Scientist: How does the starting antibody Fv sit on its target, a bacterial PIN domain-containing protein?

Target: MNLLLDSHIVLWWLSDDERLTRKARRLIERADDVFVSAATTWELAVKASLGKLRMPEGFLEVVEAQGFTHLPITPLHALAVQSLPWHHRDPFDRILLAQALVEGLGLVSVDDALASYGKFVIGV

Starting design: VH: QVQLVQSGAEVKKPGASVKVSCKASGYIFSTTAFHWVRQAPGQGLEWMGYIIPVADYAKYNEKFKGKATMTSDTSASTAYMELSSLRSDDTAVYYCARAPNFFAPAFLYWGQGTTVTVSS VL: DIVMTQSPSTLSASVGDRVTITCKASQSVGKFLAWYQQKPGKAPKLLISDATTLQSGVPSRFSGSGSGTEFTLTISSLQPDDFATYFCQQGRSSPWTFGQGTKLEIK

Computed backbone of the complex, before any changes:
């Protein structure tokens, strides 16, 4: 199974946060490919610019060292956002949903509100 | 419990090099960097840079580029810092330090320090 | 580089006193300010992270406040074990930098 991680999952994985569930850890460990979106990198960079977290140098390299693959945002991903029902309004989550649908990925998320988009959203 | 144990004190002549080690034991998350901090006699603390062993990624304070080389041996849970072309003003205590996680901007864990003395 | 300036450089106080140490940053570091205690011959010990978060095992008489460019470490009732040198450190941007230190001496 090929996975796309939401931003909280990425943050918790890299920080060894106890909020990362055993279900999430097993899912990630057993996946064929695990993707981290440029949207997640963008969201974390915005939070860092606002002083809400410190983004260390080496972030991109550490993501790759975990065996994860960086997923760019394409124009096709961006256009696909327009077709998403308005169950959820956060633009960072909406682009992740669009990317998961376009690329045929399971979106691993802790946000119960995203489950309404379909079974490709894997609640953890 | 996390411990950082550094190699012993060194006395060197000007122009020599020295390699200081820092061995981690206890639980420490794999993405966490080893930082190096120096303290010259009677002076404050100065951050030298870090290495993230899992990514083999080093970042140096520009002041120490060319002076310090940071490496690691992940299988031994050990970080190294080599200082080259030693001068008397390199005399200091050198600490290794680690944050509790990748994003944390503070040093929770410290080695005991390694005194490097450069004398003519 | 972000310059961290502590005041005072030396502070004389008696057991039981309330003491404050100030740290000023040359530009905003947000909340990414840590305080350390260092005793002679020992490594620094982390007291406060993220400007206000008390580390586990640190006595509650220690507290931190501030954000942006001005920060304060307060010891509400000084104890004999508190005579040491104190450093602030910013972790917002590389290179990470320390204040010059404040030596807290018995009066």
């Amino acid at each position: 199974m090929n996975l796309l991680l939401d931003s909280h999952i990425v943050l918790w994985w890299l920080s060894d946060d106890e909020r990362l569930t055993r279900k999430a850890r097993r899912l990630i460990e057993r996946a064929d490919d695990v993707f981290v979106s440029a949207a997640t990198t963008w969201e974390l960079a915005v939070k860092a610019s606002l002083g809400k977290l410190r983004m260390p140098e080496g972030f991109l390299e550490v993501v790759e060292a975990q065996g994860f693959t960086h997923l760019p945002i394409t124009p096709l991903h961006a256009l696909a956002v327009q077709s998403l029902p308005w169950h959820h309004r956060d633009p960072f989550d909406r682009i992740l949903l669009a990317q998961a649908l376009v690329e045929g990925l399971g979106l691993v998320s802790v946000d119960d509100a995203l489950a309404s988009y379909g079974k490709f959203v894997i609640g953890v | 419990q996390v411990q950082l144990v550094q190699s012993g004190a060194e006395v060197k002549k000007p122009g020599a090099s020295v390699k200081v080690s820092c061995k981690a034991s206890g639980y420490i998350f794999s993405t966490t960097a080893f930082h190096w901090v120096r303290q010259a006699p009677g002076q404050g603390l100065e951050w030298m840079g870090y290495i993230i062993p899992v990514a083999d990624y080093a970042k140096y304070n520009e002041k120490f580029k060319g002076k310090a080389t940071m490496t690691s041996d992940t299988s031994a849970s050990t970080a190294y810092m080599e200082l080259s072309s030693l001068r008397s003003d390199d005399t200091a205590v050198y600490y290794c330090a680690r944050a509790p996680n990748f994003f944390a901007p503070a040093f929770l864990y410290w080695g005991q320090g390694t005194t490097v003395t450069v004398s003519s | 580089d972000i310059v961290m300036t502590q005041s005072p450089s030396t502070l004389s106080a008696s057991v039981g006193d309330r003491v404050t140490i100030t740290c000023k940053a040359s530009q905003s570091v947000g909340k990414f300010l840590a305080w350390y205690q260092q005793k002679p011959g020992k490594a620094p010990k982390l007291l406060i992270s993220d400007a206000t978060t008390l580390q586990s095992g640190v006595p509650s008489r220690f507290s931190g406040s501030g954000s942006g460019t001005e920060f304060t470490l307060t010891i509400s009732s000084l104890q004999p074990d508190d005579f040491a040198t104190y450093f602030c450190q910013q972790g917002r941007s590389s290179p990470w930098t320390f204040g010059q230190g404040t030596k807290l001496e018995i009066k």

Colleague: The structures are predicted, and each substitution's effect is inferred from the modelled interface, with nothing measured. Numbering runs sequentially along each chain. In CDR-H3, heavy-chain Phe102 and Phe103 cover a hydrophobic target patch around Leu14 and Pro56. CDR-H2 lies along target Glu57 to Ala65, while light-chain Phe32 and Trp96 rest against target Arg54.

Scientist: What does the first round, heavy-chain K59N+F103Q with light-chain S94H, do?

Colleague: It underperforms the start in silico and is dropped. Heavy-chain Asn59 loses a salt bridge to target Glu57, though light-chain His94 hydrogen-bonds there. Heavy-chain Gln103 gains a backbone hydrogen bond to target Arg54 but gives up packing against Leu11, Leu14, Ser15 and Pro56. Either loss could matter.

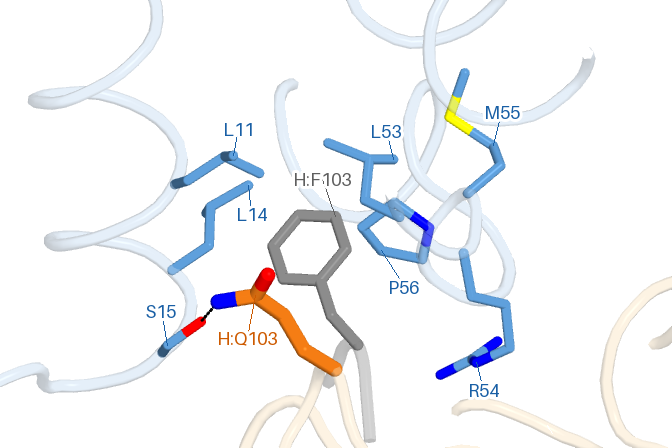
Heavy-chain F103Q, with the old side chain gray, the new one orange, and target residues including Leu14 and Pro56 blue. Dashes in these pictures mark polar contacts in a single prediction; only those that persist from model to model count as bonds in the text.

Scientist: And light-chain G30F?

Colleague: Computed binding goes up, making this the running best. Glycine has no stable contact, whereas phenylalanine reaches from CDR-L1 to target Leu50 and Gly51, probably burying more nonpolar surface. Light-chain Ser94 also gains a hydrogen bond to target Glu57.

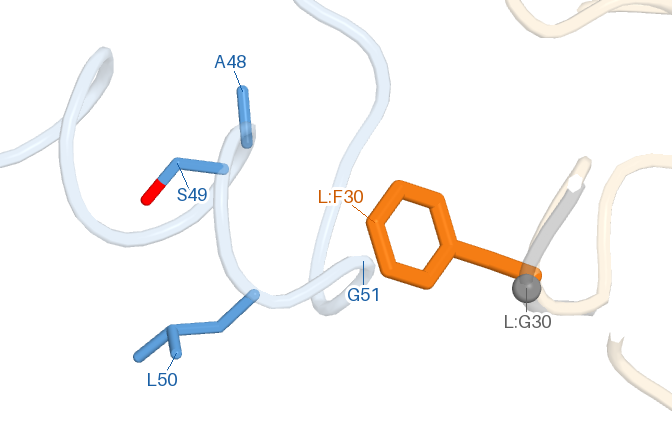
Light-chain G30F beside target Leu50 and Gly51.

Scientist: What about heavy-chain D56N?

Colleague: It ranks about level, so aspartate stays. Neither side chain at this CDR-H2 position holds a target contact, which may be why removing the charge matters little.

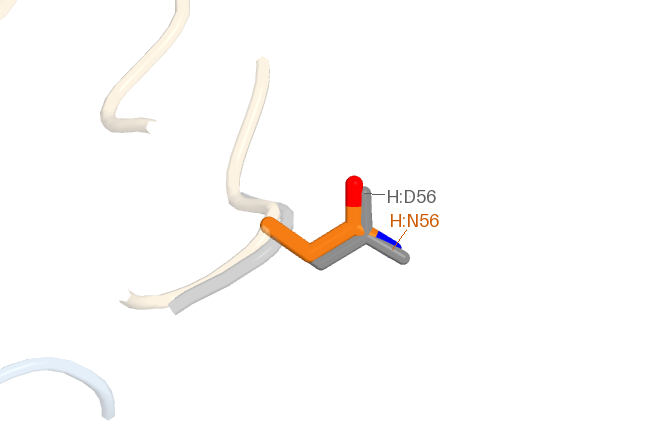
Heavy-chain D56N, with no target residue near enough to draw.

Scientist: How does heavy-chain K59P+F103V with light-chain S94D fare?

Colleague: It ranks far lower and is discarded. Heavy-chain Val103 reaches only Pro56 of the target patch. Target Glu57 loses its salt bridge to heavy-chain Lys59 and its hydrogen bond to light-chain Ser94, and the incoming aspartate may repel it. This round cannot separate those effects.

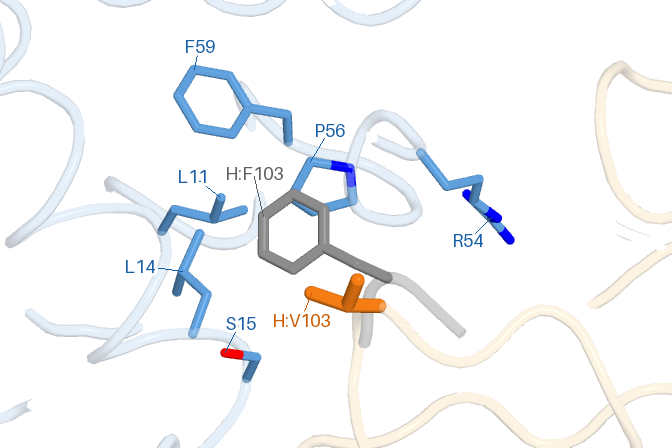
Heavy-chain F103V with target Leu11, Leu14, Pro56 and Phe59.

Scientist: And light-chain K31Q?

Colleague: Computed binding hardly moves, and lysine stays. Glutamine turns a glancing CDR-L1 contact into a hydrogen bond with the backbone of target Gly51, perhaps only replacing one made with water.

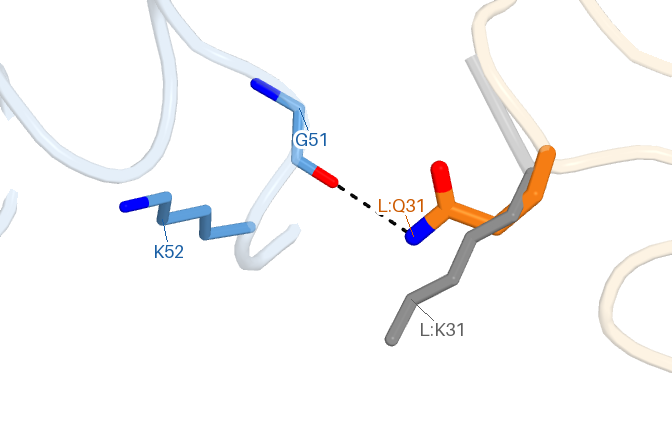
Light-chain K31Q near target Gly51 and Lys52.

Scientist: What happens with heavy-chain F107L?

Colleague: It outperforms the running best in silico and replaces it. Neither residue at this CDR-H3 position steadily touches the target. Elsewhere, heavy-chain Phe103 trades target Phe59 for Leu53, and heavy-chain Tyr50 gains a hydrogen bond to the backbone of target Glu57, whose salt bridge disappears. The loop may settle differently, but the contacts offer no clear explanation.

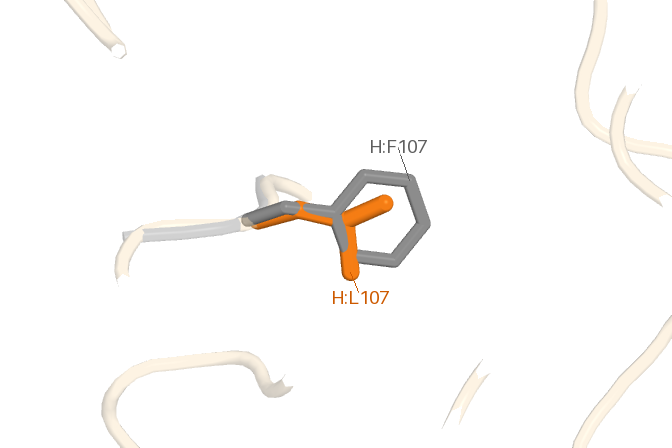
Heavy-chain F107L, with no target residue in drawing range.

Scientist: And heavy-chain P105A?

Colleague: The calculation has no real preference, so proline remains. Both residues pack against target Arg54, suggesting that this CDR-H3 contact does not need the ring.

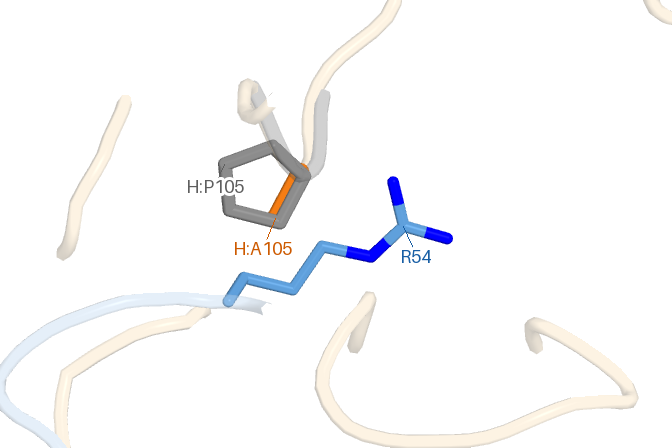
Heavy-chain P105A next to target Arg54.

Scientist: What does heavy-chain A58T do?

Colleague: It ranks about the same and is set aside. This CDR-H2 position has no lasting target contact either way. A backbone hydrogen bond appears from light-chain Gly91 to target Arg54, without evident benefit.

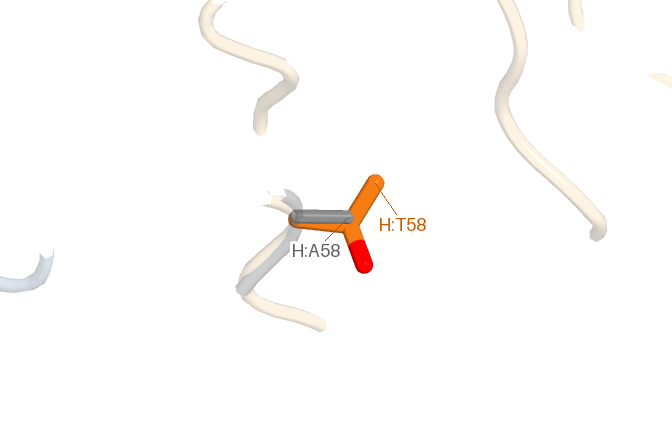
Heavy-chain A58T, with no target residue close enough to show.

Scientist: How about heavy-chain F29S+A99P+P105A?

Colleague: The combination is expected to enhance affinity and becomes the running best. In CDR-H1, Ser29 gives up phenylalanine's packing against target Trp13, Leu14 and Asp16. In CDR-H3, Pro99 makes no stable contact and Ala105 only grazes target Arg54, but heavy-chain Phe102 and Phe103 both gain backbone hydrogen bonds to that arginine. Moving the proline may reshape the loop. P105A alone is neutral, and no single substitution can take the credit.

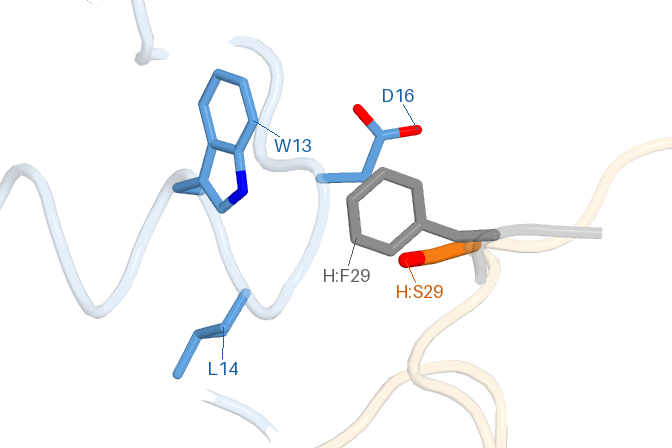
Heavy-chain F29S alongside target Trp13, Leu14 and Asp16.

Scientist: And heavy-chain F103E?

Colleague: Computed binding goes down sharply, so phenylalanine stays. The backbone hydrogen bond to target Arg54 survives, but packing against Leu11, Leu14, Ser15, Leu53 and Pro56 vanishes. This round isolates the position, and a charged carboxylate is probably ill suited to that leucine-rich surface.

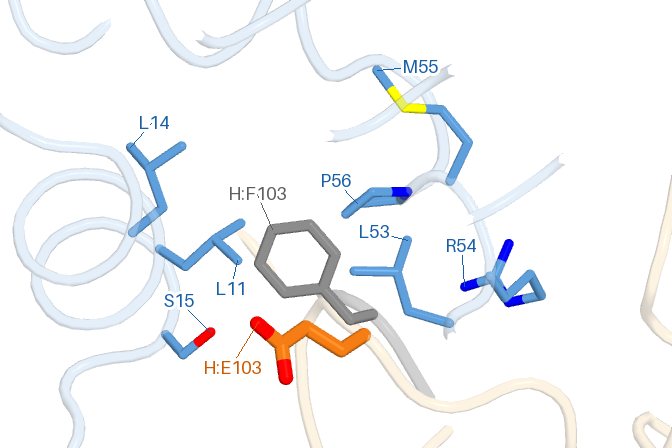
Heavy-chain F103E with target Leu11, Leu14, Leu53 and Pro56.

Scientist: What about heavy-chain A105S?

Colleague: Predicted affinity is essentially unchanged, and alanine is kept. Serine likewise just brushes target Arg54. Heavy-chain Phe102 and Phe103 lose their backbone hydrogen bonds to it, which cautions against crediting those bonds for the earlier gain.

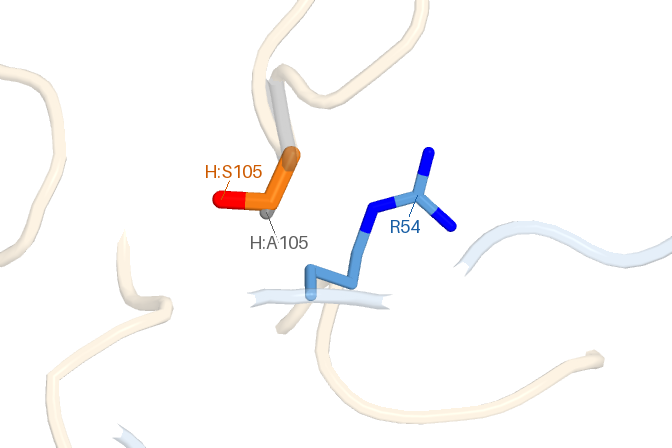
Heavy-chain A105S beside target Arg54.

Scientist: How does heavy-chain S29T+F103V with light-chain F30V fare?

Colleague: The calculation disfavors it, and the running best stands. Heavy-chain Thr29 picks up target Asp16, but heavy-chain Val103 loses the hydrophobic patch, and light-chain Val30 keeps target Gly51 while losing Leu50. Valine is nonpolar but probably too short at both sites, although their shares of the decline are unknown.

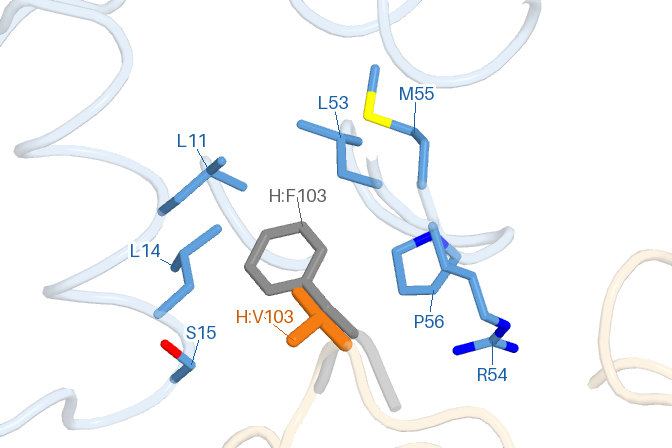
Heavy-chain F103V with target Leu11, Leu14, Leu53 and Pro56.

Scientist: And heavy-chain N101S?

Colleague: It performs comparably in silico and is not adopted. Serine preserves this CDR-H3 contact with target Ser15. The same two backbone hydrogen bonds to target Arg54 disappear, again at no apparent cost.

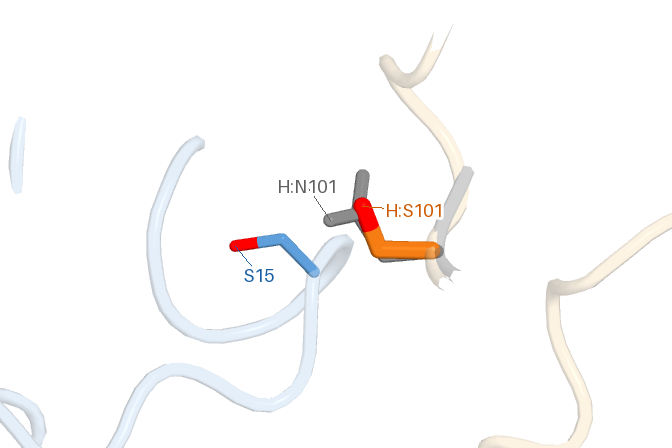
Heavy-chain N101S near target Ser15.

Scientist: What does light-chain S94Y do?

Colleague: It ranks level with the running best, so serine stays. Where serine in CDR-L3 hydrogen-bonds to target Glu57, tyrosine lies against that residue and bonds to its backbone and to Arg54. Heavy-chain Lys59 regains its salt bridge, while heavy-chain Tyr50 and Phe102 each lose a hydrogen bond. The exchanges may cancel out.

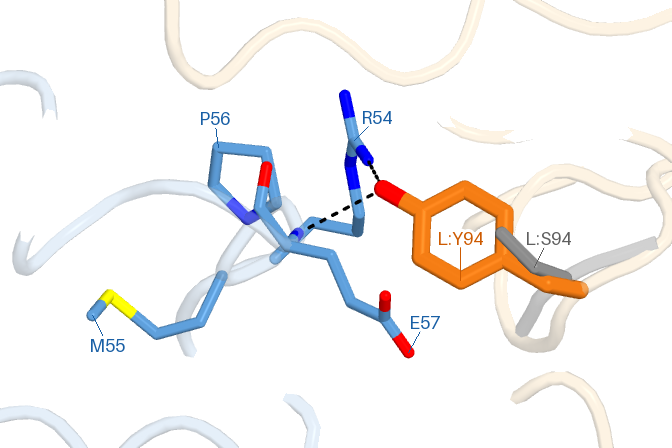
Light-chain S94Y beside target Arg54 and Glu57.

Scientist: Which design ranks highest overall?

Colleague: The one carrying heavy-chain F29S+A99P+P105A+F107L and light-chain G30F. It ranks far higher than the start, and its interface is confidently predicted.

Its sequence is: VH: QVQLVQSGAEVKKPGASVKVSCKASGYISSTTAFHWVRQAPGQGLEWMGYIIPVADYAKYNEKFKGKATMTSDTSASTAYMELSSLRSDDTAVYYCARPPNFFAAALLYWGQGTTVTVSS VL: DIVMTQSPSTLSASVGDRVTITCKASQSVFKFLAWYQQKPGKAPKLLISDATTLQSGVPSRFSGSGSGTEFTLTISSLQPDDFATYFCQQGRSSPWTFGQGTKLEIK

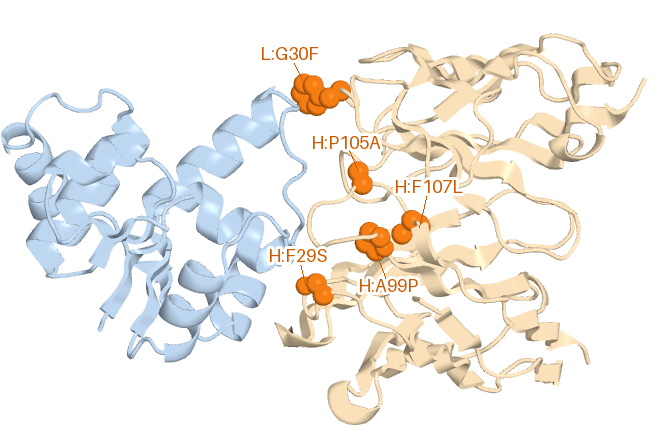
The final complex, with the target pale blue, the binder pale orange, and side chains that differ from the start as orange spheres.

Scientist: So what does this target want from a binder?

Colleague: The predictions favor large aromatic side chains on its nonpolar surfaces. The clearest cases are heavy-chain Phe103 against target Leu11, Leu14, Leu53 and Pro56, and light-chain Phe30 against target Leu50 and Gly51. Heavy-chain Tyr27, Tyr50, Tyr57 and Phe102 and light-chain Phe32 and Trp96 also carry the modelled interface, though none is varied here. Within CDR-H3, the calculation prefers Leu107, and Pro99 with Ala105 when accompanied by heavy-chain Ser29, possibly for loop shape.

Target Glu57 is met by hydrogen-bond donors such as heavy-chain Tyr50 and light-chain Ser94, but extra polar contacts bring no reliable predicted gain. Above all, the predictions argue against a small, polar or charged replacement for heavy-chain Phe103, since every variant lacking that ring ranks lower.